# Reading a nanobody interface on a prophage protein, edit by edit

The target here is a prophage protein, or possibly one domain of it. The starting design is a nanobody, a single antibody domain that reaches its target mostly through three loops, CDR1, CDR2 and CDR3. Each edit below is tried on the best design so far, called the incumbent, and replaces it only if the edited design is predicted to bind better. The structures and the verdicts on binding alike are computed, from a structure prediction model's scoring of the interface, and nothing is measured.

Residues are numbered sequentially along each chain, not by an antibody scheme.

Target sequence: MKDLTLKFADRADFSAFMESIGYYDDESMQGDILIDVIGNVYKETGELTEDGEPVCVKEDGYFVNVRIINDAKKSSIFDKYAIVVEHQLRGWM

Starting design: QVQLQESGGGLVQAGDSLRLSCAASGRGFRLYSMGWFRQAPGKEREFVAGITSIDGRTHYADFVKGRFTISRDNVKNTVYLQMNSLKPEDTAVYYCAATLSRIDLNREELYEYWGQGTQVTVSS

Predicted complex (target, then binder):
Amino acid sequence: MKDLTLKFADRADFSAFMESIGYYDDESMQGDILIDVIGNVYKETGELTEDGEPVCVKEDGYFVNVRIINDAKKSSIFDKYAIVVEHQLRGWM
Amino acid sequence: QVQLQESGGGLVQAGDSLRLSCAASGRGFRLYSMGWFRQAPGKEREFVAGITSIDGRTHYADFVKGRFTISRDNVKNTVYLQMNSLKPEDTAVYYCAATLSRIDLNREELYEYWGQGTQVTVSS
């Protein structure tokens, strides 16, 4: 079992990739590769708005977590998008 | 891709119950977490309830306060919203939606597929 964090340019980039690998037509792949879309990630700048709310900026990228359950040969299809993170943006449940 | 169709809306009295259904067609219903959103006239669309794809965990907006229950039937490819103790402020168009997110079910921007909506009207 292997967990990856993927960074795409945007939702369209992610959608095109998933279509290109045939994910939605392949029940075996769907069972071997779990998807959790994180989407846009926002970080607080440390500044406040005039109303006292935290100012946030969108981090570059569209983020997706992937869990590969039983087929290590499938992980290389994600190499273009996989990033190294110190902590997962969020955990698998 | 998934196509979604809501049903079960209508006109009811305050205090009544109503059950909405969302039938999914297309591929991979089991991959998607499902959510219900609603939009009253002149207001922004808001999250009502969501249910995850794998383990069926549920999430509810605070205004629900135990009155609504979301459920799913992966054999029938259908999601339900049981609405009890309805109030006039529950009057809205209710939308079913699907996402590949497993956690942030209240983030509208993560939902890729949407139904056309079903009207719920609650009179006093």
């Amino acid at each position: 079992m292997k967990d990856l964090t993927l960074k795409f340019a945007d939702r369209a980039d992610f959608s095109a990739f998933m279509e290109s690998i045939g994910y939605y037509d392949d029940e075996s792949m769907q069972g071997d590769i779990l998807i959790d879309v994180i989407g846009n990630v926002y970080k607080e700048t440390g500044e406040l708005t005039e109303d006292g709310e935290p100012v946030c900026v969108k981090e570059d990228g569209y983020f997706v977590n992937v869990r590969i359950i039983n087929d290590a040969k499938k992980s290389s299809i994600f190499d273009k998008y996989a990033i190294v993170v110190e902590h997962q943006l969020r955990g698998w449940m | 891709q998934v196509q979604l169709q809501e049903s079960g809306g209508g006109l009811v009295q305050a205090g009544d119950s109503l059950r909405l259904s969302c039938a999914a067609s297309g591929r991979g219903f089991r991959l998607y977490s499902m959510g219900w959103f609603r939009q009253a006239p002149g207001k922004e669309r808001e999250f009502v309830a969501g249910i995850t794809s794998i383990d069926g965990r549920t999430h509810y907006a605070d205004f629900v306060k135990g009155r609504f229950t979301i459920s799913r039937d992966n054999v029938k490819n259908t999601v339900y919203l049981q609405m009890n103790s309805l109030k006039p402020e529950d009057t809205a168009v209710y939308y079913c939606a699907a996402t590949l997110s497993r956690i942030d079910l209240n983030r509208e921007e993560l939902y890729e597929y949407w139904g056309q909506g079903t009207q719920v009207t609650v009179s006093s």

In the model, the nanobody sits on a surface made of target helices (Phe14, Tyr23, Tyr24 and neighbors), a strand running from Leu34 to Gly39, and a loop around Arg90, Trp92 and Met93. CDR3 does most of the work. Its Leu100 rests among the target's Phe14, Ile35 and Val37, and its Asp104 forms a salt bridge with the target's Arg90. Its Arg107 hydrogen-bonds to the strand's backbone, though its positive charge lies close to that of Arg90. From CDR1, Arg27 pairs with the target's Asp25 and Leu31 lies against Tyr23, Tyr24 and Gln30. CDR2 adds only Ile54, against Leu34.

## Valine in place of Leu100

Q: Leu100, in CDR3, nestles against the target's Phe14, Ile35 and Val37, and its backbone bonds to the backbone of Val37. Is valine here predicted to undermine what the incumbent already does well against the target?

A: Yes, it is predicted to undermine it badly, and the starting design remains the incumbent. The model finds no placement it trusts, so there are no new contacts to read. Valine is also greasy but smaller, so it probably fills this pocket less well.

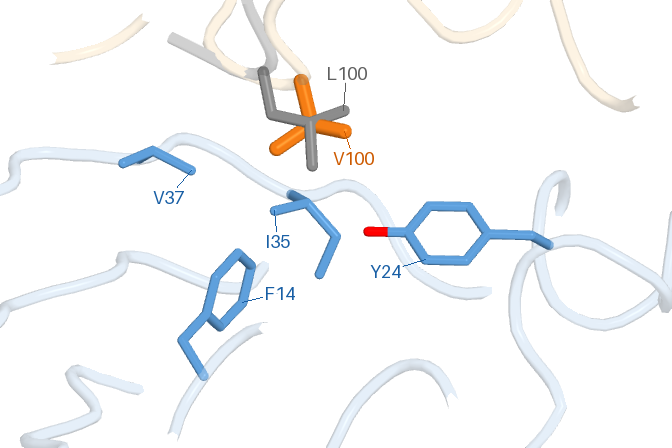
Valine in place of Leu100, near the target's Phe14, Tyr24, Ile35 and Val37, with the old side chain gray, the new one orange and the target's residues blue. Dashes in these pictures mark polar contacts in a single prediction; the description keeps to bonds found in a majority of the models.

## Tyrosine in place of Ile103

Q: Ile103, in CDR3, leans on the target's Arg90 and Met93. Is tyrosine a predicted upgrade?

A: Yes, an upgrade by prediction, and this design becomes the incumbent. Tyr103 keeps both neighbors, reaches Asp36 as well, and its side chain hydrogen-bonds to the backbone of Met93. Nearby, Glu109 gains a hydrogen bond to Asn40, while Ser101 loses one to Arg90. A likely reason is that tyrosine offers both a broad ring and a polar hydroxyl, where isoleucine is only greasy.

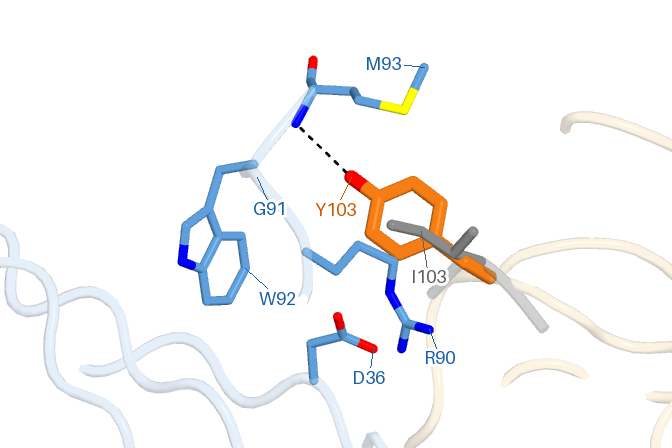
Tyrosine in place of Ile103, near the target's Asp36, Arg90, Gly91, Trp92 and Met93.

## Glycine in place of Tyr111

Q: Tyr111, late in CDR3, touches the target through its backbone, which hydrogen-bonds to Arg11. Is the target expected to be bound less tightly once glycine takes its place?

A: Yes, much less tightly, according to the model, so the incumbent stays. The bond to Arg11 disappears from this position, though the backbone of Glu112 picks one up. Farther along the loop, Arg102 loses its hydrogen bonds to Ile35 and Asp36. Glycine is the most flexible residue, so the loop may no longer hold its shape.

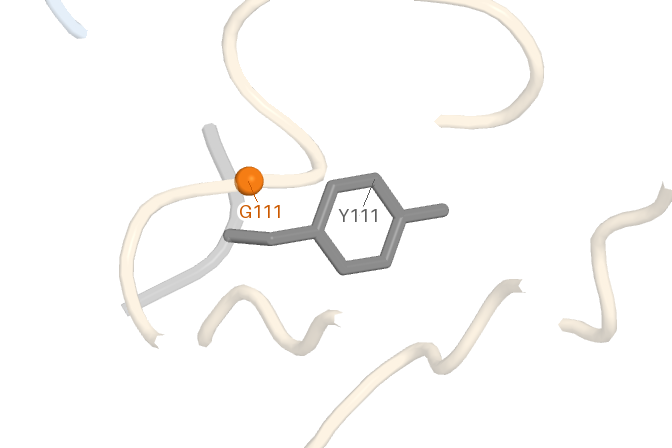
Glycine in place of Tyr111, with no target residue close enough to be drawn.

## Tyrosine in place of Leu100

Q: In the incumbent, Leu100 lies against the target's Phe14, Tyr24 and Val37 and keeps its backbone bond to Val37. Consider tyrosine here. Is it predicted to raise, lower or preserve binding to the target?

A: It lowers predicted binding by a wide margin, and Leu100 is kept. Again the model settles on no trustworthy placement, so the contacts cannot explain the loss. Tyrosine is bulkier than leucine and carries a polar hydroxyl, and either could be unwelcome in a greasy pocket.

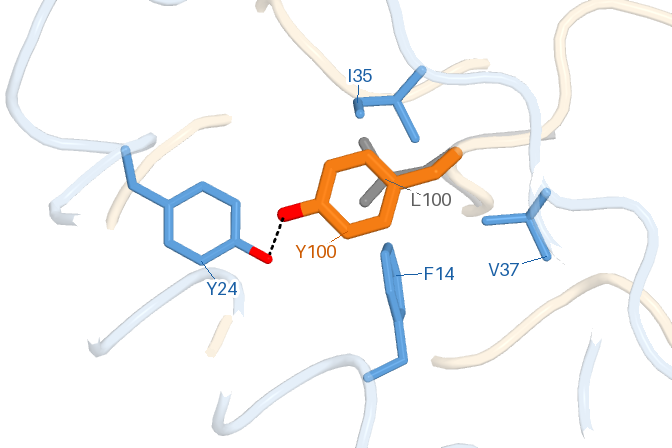
Tyrosine in place of Leu100, near the target's Phe14, Tyr24, Ile35 and Val37.

## Valine in place of Tyr103

Q: Tyr103 now touches the target's Asp36, Arg90 and Met93 and hydrogen-bonds to the backbone of Met93. Does the valine variant bind the target more tightly than the incumbent, as the model sees it?

A: No, less tightly, by prediction, and Tyr103 stays. Valine reaches only Arg90. Ser101 regains a hydrogen bond to Arg90, but Glu109 loses its bond to Asn40. The simplest reading is that valine is too small to span this patch and has no polar group to bond with Met93.

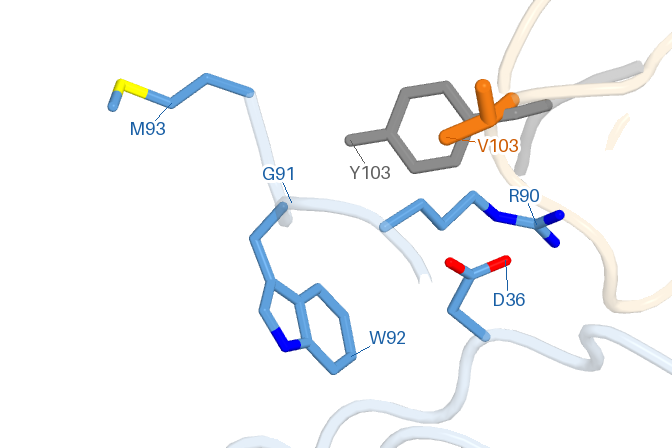
Valine in place of Tyr103, near the target's Asp36, Arg90, Gly91, Trp92 and Met93.

## Leucine in place of Asp104

Q: Asp104, in CDR3, holds the target's Arg90 in a salt bridge. Is leucine expected to undermine what the incumbent does well?

A: Yes, the model expects it to, and the incumbent is unchanged. Leucine still lies against Arg90, and the binder's Arg107 no longer crowds that residue with its like charge, yet the design is predicted to be worse. Losing a negative charge opposite a positive one is the likely cost.

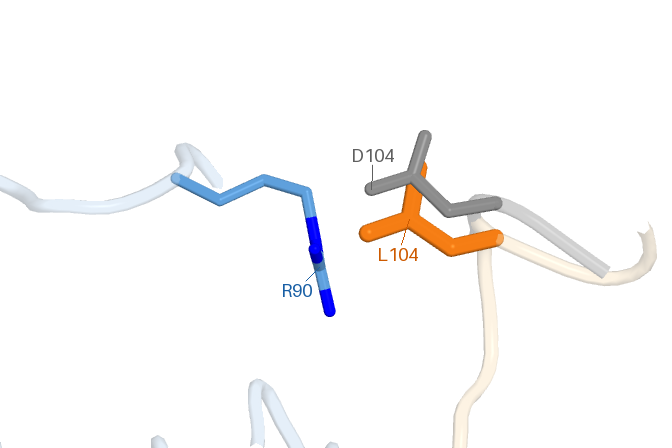
Leucine in place of Asp104, near the target's Arg90.

## Phenylalanine in place of Leu100

Q: Leu100 still sits against the target's Phe14, Tyr24 and Val37, with its backbone bonded to Val37. Is phenylalanine a predicted upgrade?

A: No, a steep downgrade in the model, and Leu100 remains. This is instructive, because Phe100 touches more of the target than leucine does: Phe14, Tyr23, Tyr24, Ile35 and Val37. Phenylalanine has no hydroxyl, so polarity cannot be the fault here. Its bulk may be, though the listed contacts do not show a clash.

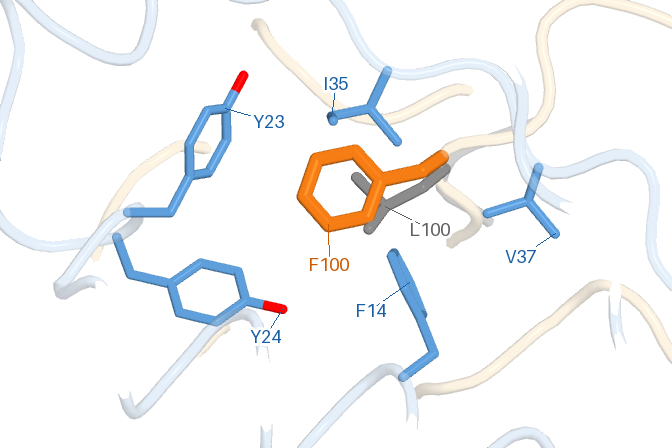
Phenylalanine in place of Leu100, near the target's Phe14, Tyr23, Tyr24, Ile35 and Val37.

## Phenylalanine in place of Leu31

Q: Leu31, in CDR1, rests on the target's Tyr23 and Gln30. Is the target predicted to be bound less tightly with phenylalanine there?

A: Yes, far less tightly, by prediction, and Leu31 stays. The model offers no dependable placement, so no contacts account for the drop. Phenylalanine is larger and more rigid than leucine, which may be too much for the space.

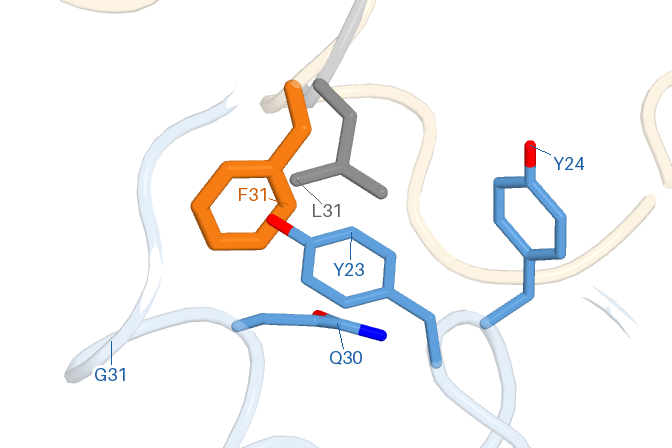
Phenylalanine in place of Leu31, near the target's Tyr23, Tyr24, Gln30 and Gly31.

## Phenylalanine in place of Leu110

Q: Leu110, in CDR3, only grazes the target's Arg11, Val37, Ile38 and Gly39. Consider phenylalanine. Is it expected to raise, lower or preserve binding?

A: It lowers binding, the model predicts, and the incumbent holds. Phe110 makes equally glancing contact, now with Ile38 and Arg90, and Glu109 loses its hydrogen bond to Asn40. These small changes do not clearly explain the result; the larger ring may simply disturb the loop.

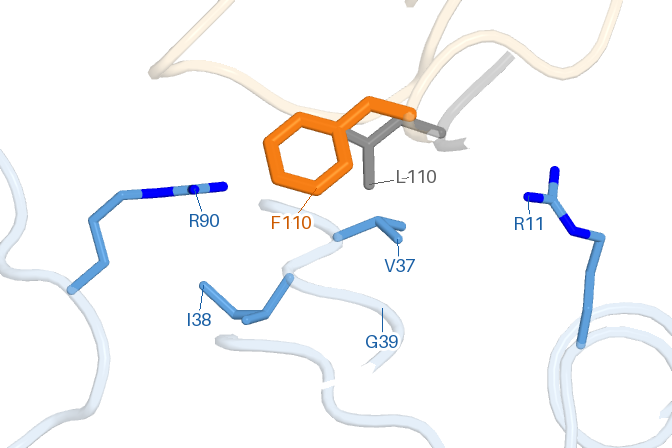
Phenylalanine in place of Leu110, near the target's Arg11, Val37, Ile38, Gly39 and Arg90.

## Lysine in place of Ser101

Q: Ser101, in CDR3, lies against the target's Val37, and its side chain hydrogen-bonds to that residue's backbone. Does the model have the lysine variant binding more tightly than the incumbent?

A: No, much less tightly, by its prediction, and Ser101 is kept. The model cannot place this variant with confidence. Lysine is long and positively charged where serine is small and neutral, so it probably cannot take over serine's close fit.

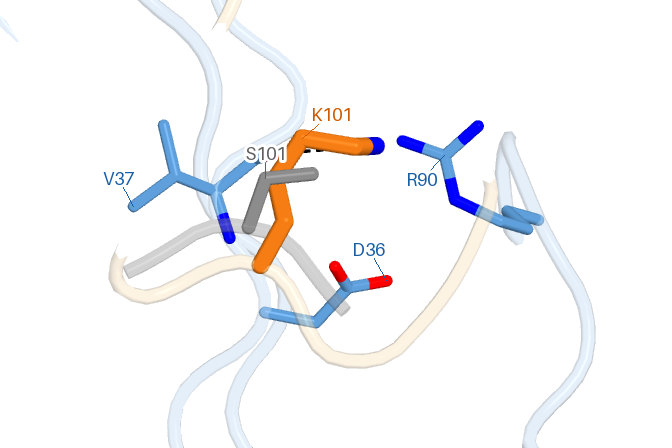
Lysine in place of Ser101, near the target's Asp36, Val37 and Arg90.

## Phenylalanine in place of Tyr32

Q: Tyr32, in CDR1, makes only slight contact with the target's Tyr24. Is phenylalanine predicted to undermine what the incumbent already does well?

A: No, it builds on it, in the model's estimate, and this design becomes the incumbent. Phe32 now sits firmly against Tyr24. Elsewhere, Glu109 gains bonds to Asn40 and Tyr62 and Glu112 gains one to Tyr24, while Arg27 loses its salt bridge with Asp25. The edit removes just one hydroxyl, so a less polar ring probably suits this aromatic neighbor better.

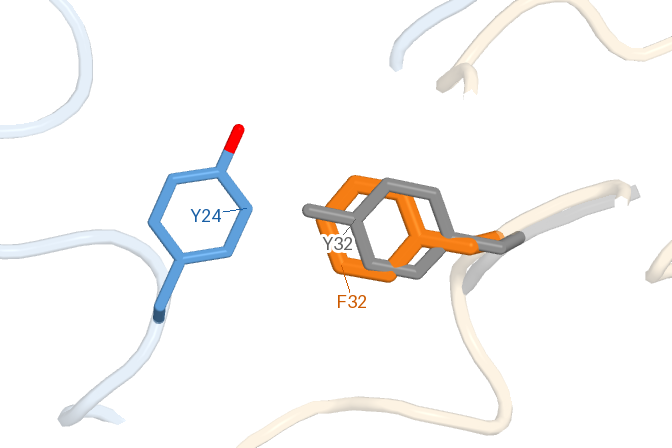
Phenylalanine in place of Tyr32, near the target's Tyr24.

## Threonine in place of Glu109

Q: Glu109, in CDR3, bonds through its backbone to the target's Arg11 and Tyr62, while its side chain lies against Asn40 and hydrogen-bonds to that residue's backbone. Is threonine a predicted upgrade?

A: No, a severe downgrade by prediction, and Glu109 stays. Only the backbone bond to Arg11 survives at this position. Leu100 also loses its backbone bond to Val37, and Glu112 and Tyr113 each lose a hydrogen bond. Threonine is shorter than glutamate and uncharged, so it probably cannot reach Asn40.

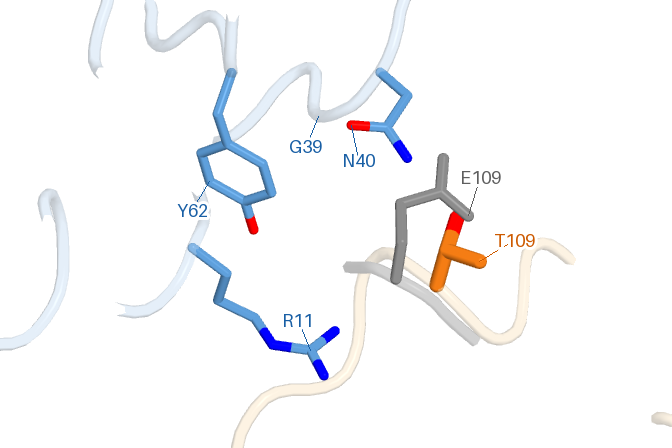
Threonine in place of Glu109, near the target's Arg11, Gly39, Asn40 and Tyr62.

## Tryptophan in place of Ser101

Q: Ser101 still rests on the target's Val37 and hydrogen-bonds to its backbone. Is the target expected to be bound less tightly with tryptophan here?

A: Yes, far less tightly, the model predicts, and Ser101 remains. Once more there is no reliable placement to inspect. Tryptophan is the largest side chain and lysine is also much larger than serine, so size is the likely objection at this position.

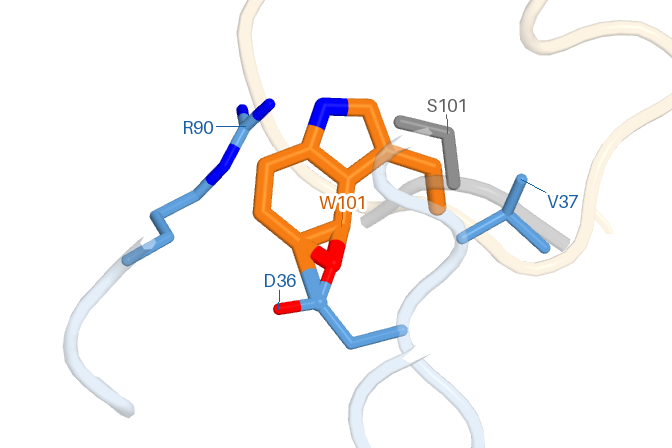
Tryptophan in place of Ser101, near the target's Asp36, Val37 and Arg90.

## Leucine in place of Glu112

Q: Glu112, near the end of CDR3, hydrogen-bonds through its side chain to the target's Ser15 and Tyr24. Consider leucine. Is it predicted to raise, lower or preserve binding?

A: It raises predicted binding, and this design becomes the incumbent. Both hydrogen bonds go, and Leu112 settles against Arg11 and Phe14 instead. The backbone bond to Arg11 passes from Glu109 to Glu108. Greasy leucine beside greasy Phe14 probably repays the lost polar contacts.

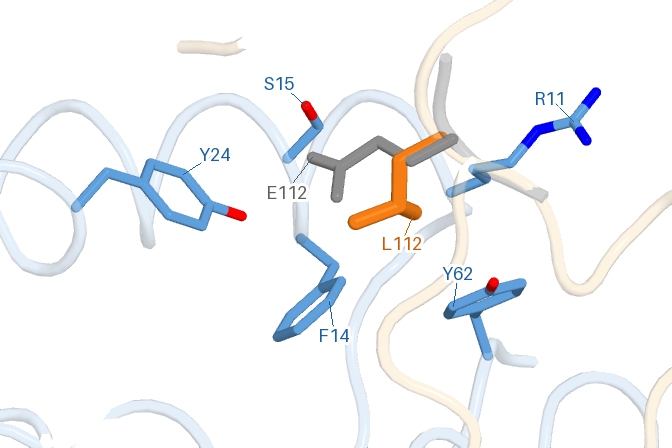
Leucine in place of Glu112, near the target's Arg11, Phe14, Ser15, Tyr24 and Tyr62.

## Tyrosine in place of Leu100, on the current incumbent

Q: With Phe32 and Leu112 now in place, Leu100 touches the target's Phe14, Tyr24 and Ile35 and bonds backbone to backbone with Val37. Does the tyrosine variant now bind more tightly than the incumbent, by prediction?

A: No, less tightly, in the model, and Leu100 is kept. This time the variant is placed: Tyr100 meets Phe14, Met18, Tyr23 and Ile35, but the backbone bond to Val37 is gone. The bulkier ring may push the loop off the strand.

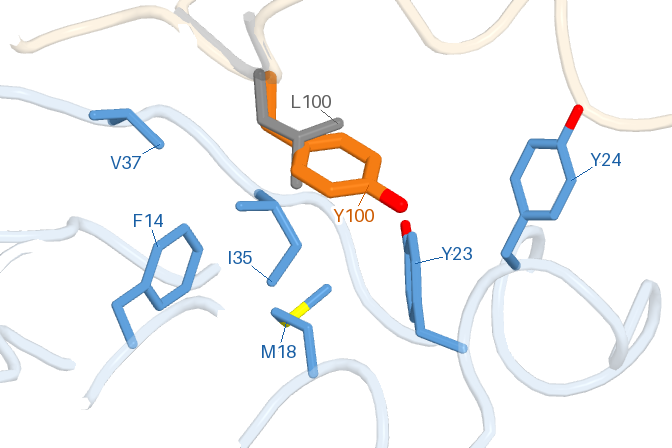
Tyrosine in place of Leu100 on the later incumbent, near the target's Phe14, Met18, Tyr23, Tyr24, Ile35 and Val37.

## Asparagine in place of Arg27

Q: Arg27, in CDR1, lies against the target's Asp25. Is asparagine predicted to undermine what the incumbent does well?

A: No, it keeps pace, with predicted binding about the same. Without a gain, the edit is not carried forward. Asn27 hydrogen-bonds to Asp25, so a polar, uncharged partner appears to serve about as well as a positive one.

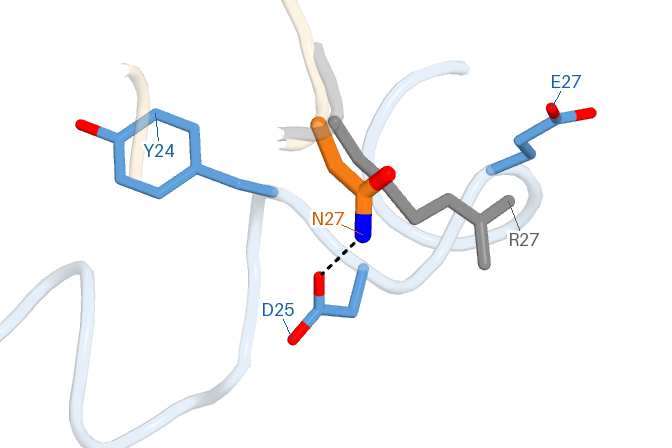
Asparagine in place of Arg27, near the target's Tyr24 and Asp25 and its own Glu27.

## Alanine in place of Leu100

Q: Leu100 again lies against the target's Phe14, Tyr24 and Ile35, with its backbone bonded to Val37. Is alanine a predicted upgrade?

A: No, a downgrade by prediction, and Leu100 stays. Ala100 keeps the backbone bond but loses all three side-chain neighbors. The backbone bond alone is evidently not enough in the model; alanine is probably too small to fill the pocket.

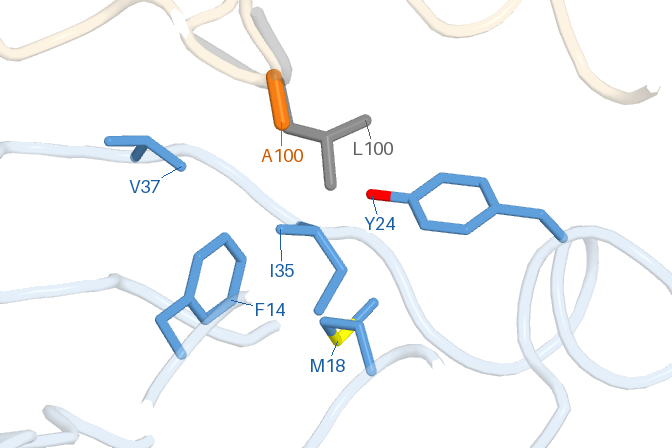
Alanine in place of Leu100, near the target's Phe14, Met18, Tyr24, Ile35 and Val37.

## Phenylalanine in place of Arg102

Q: Arg102, in CDR3, stretches over the target's Ile35, Asp36 and Trp92, and its backbone hydrogen-bonds to Asp36. Is the target predicted to be bound less tightly with phenylalanine?

A: Yes, far less tightly, by the model's reckoning, and Arg102 is kept. Phe102 retains Asp36 and Trp92 but loses Ile35, and Leu100 loses its backbone bond to Val37. Phenylalanine also lacks the positive charge that probably favors arginine beside the acidic Asp36.

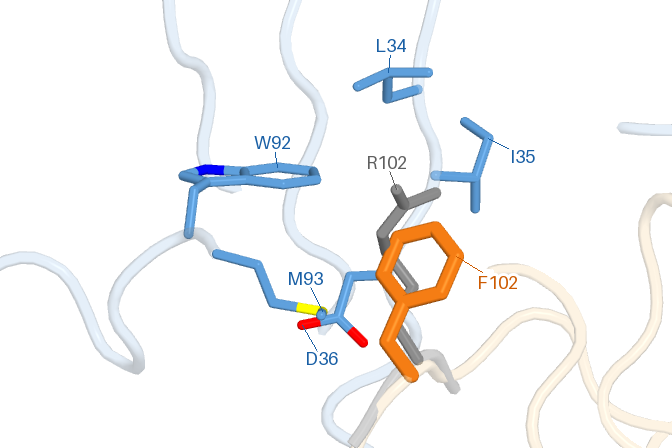
Phenylalanine in place of Arg102, near the target's Leu34, Ile35, Asp36, Trp92 and Met93.

## Isoleucine in place of Tyr103

Q: Tyr103 touches the target's Asp36, Arg90 and Met93 and hydrogen-bonds to the backbone of Met93. Consider a return to isoleucine. Is it expected to raise, lower or preserve binding?

A: It lowers predicted binding, and the incumbent stands. Ile103 keeps Arg90 and Met93 but loses Asp36 and the hydrogen bond. As with valine, a purely greasy side chain probably cannot replace tyrosine's mix of ring and hydroxyl.

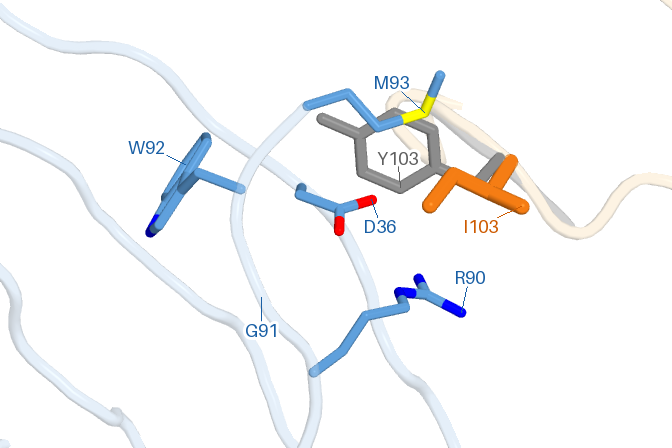
Isoleucine in place of Tyr103, near the target's Asp36, Arg90, Gly91, Trp92 and Met93.

## The best design

The overall best is the incumbent that carries tyrosine in place of Ile103, phenylalanine in place of Tyr32 and leucine in place of Glu112. It is predicted to bind far better than the starting design, and its modelled interface is a confident one.

Final design: QVQLQESGGGLVQAGDSLRLSCAASGRGFRLFSMGWFRQAPGKEREFVAGITSIDGRTHYADFVKGRFTISRDNVKNTVYLQMNSLKPEDTAVYYCAATLSRYDLNREELYLYWGQGTQVTVSS

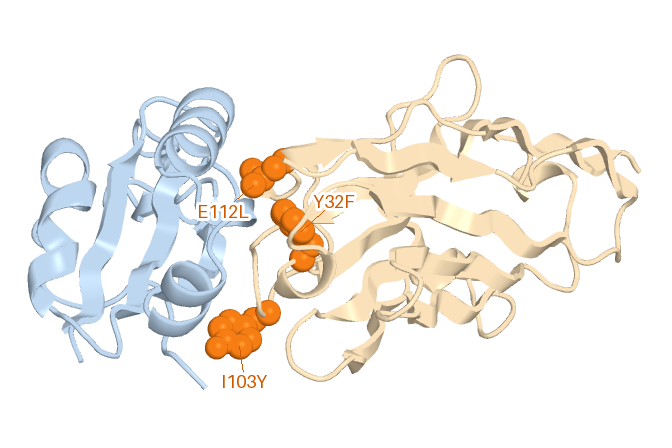
The whole final complex, with the target pale blue, the binder pale orange, and the side chains that differ from the start shown as orange spheres.

## What this target wants from a binder

The predictions favor a binder whose CDR3 lies along the target's strand and reaches both the helices and the Arg90 loop. At position 100 they favor leucine: valine and alanine are smaller, phenylalanine and tyrosine are larger, and all are predicted to be worse. Position 101 favors a small serine bonded to the strand, and both bulky replacements fare badly. Position 102 favors arginine over phenylalanine beside Asp36, and position 103 favors tyrosine over isoleucine or valine.

Charge matters at position 104, where an acid facing Arg90 is favored over leucine. At position 109 glutamate is favored over threonine, probably for its reach to Asn40. At position 112 the preference runs the other way, with greasy leucine beside Phe14 favored over glutamate.

In CDR1, the predictions favor leucine over phenylalanine at position 31 and phenylalanine over tyrosine at position 32, against Tyr24. Position 27 is tolerant, with arginine and asparagine about equal next to Asp25.

What to avoid is extra bulk at positions 31, 100 and 101, and glycine at position 111. Phenylalanine at position 110 is also disfavored, for reasons the contacts leave unclear. More contact is not a safe guide by itself: phenylalanine at position 100 touches more of the target and is still predicted to be far worse.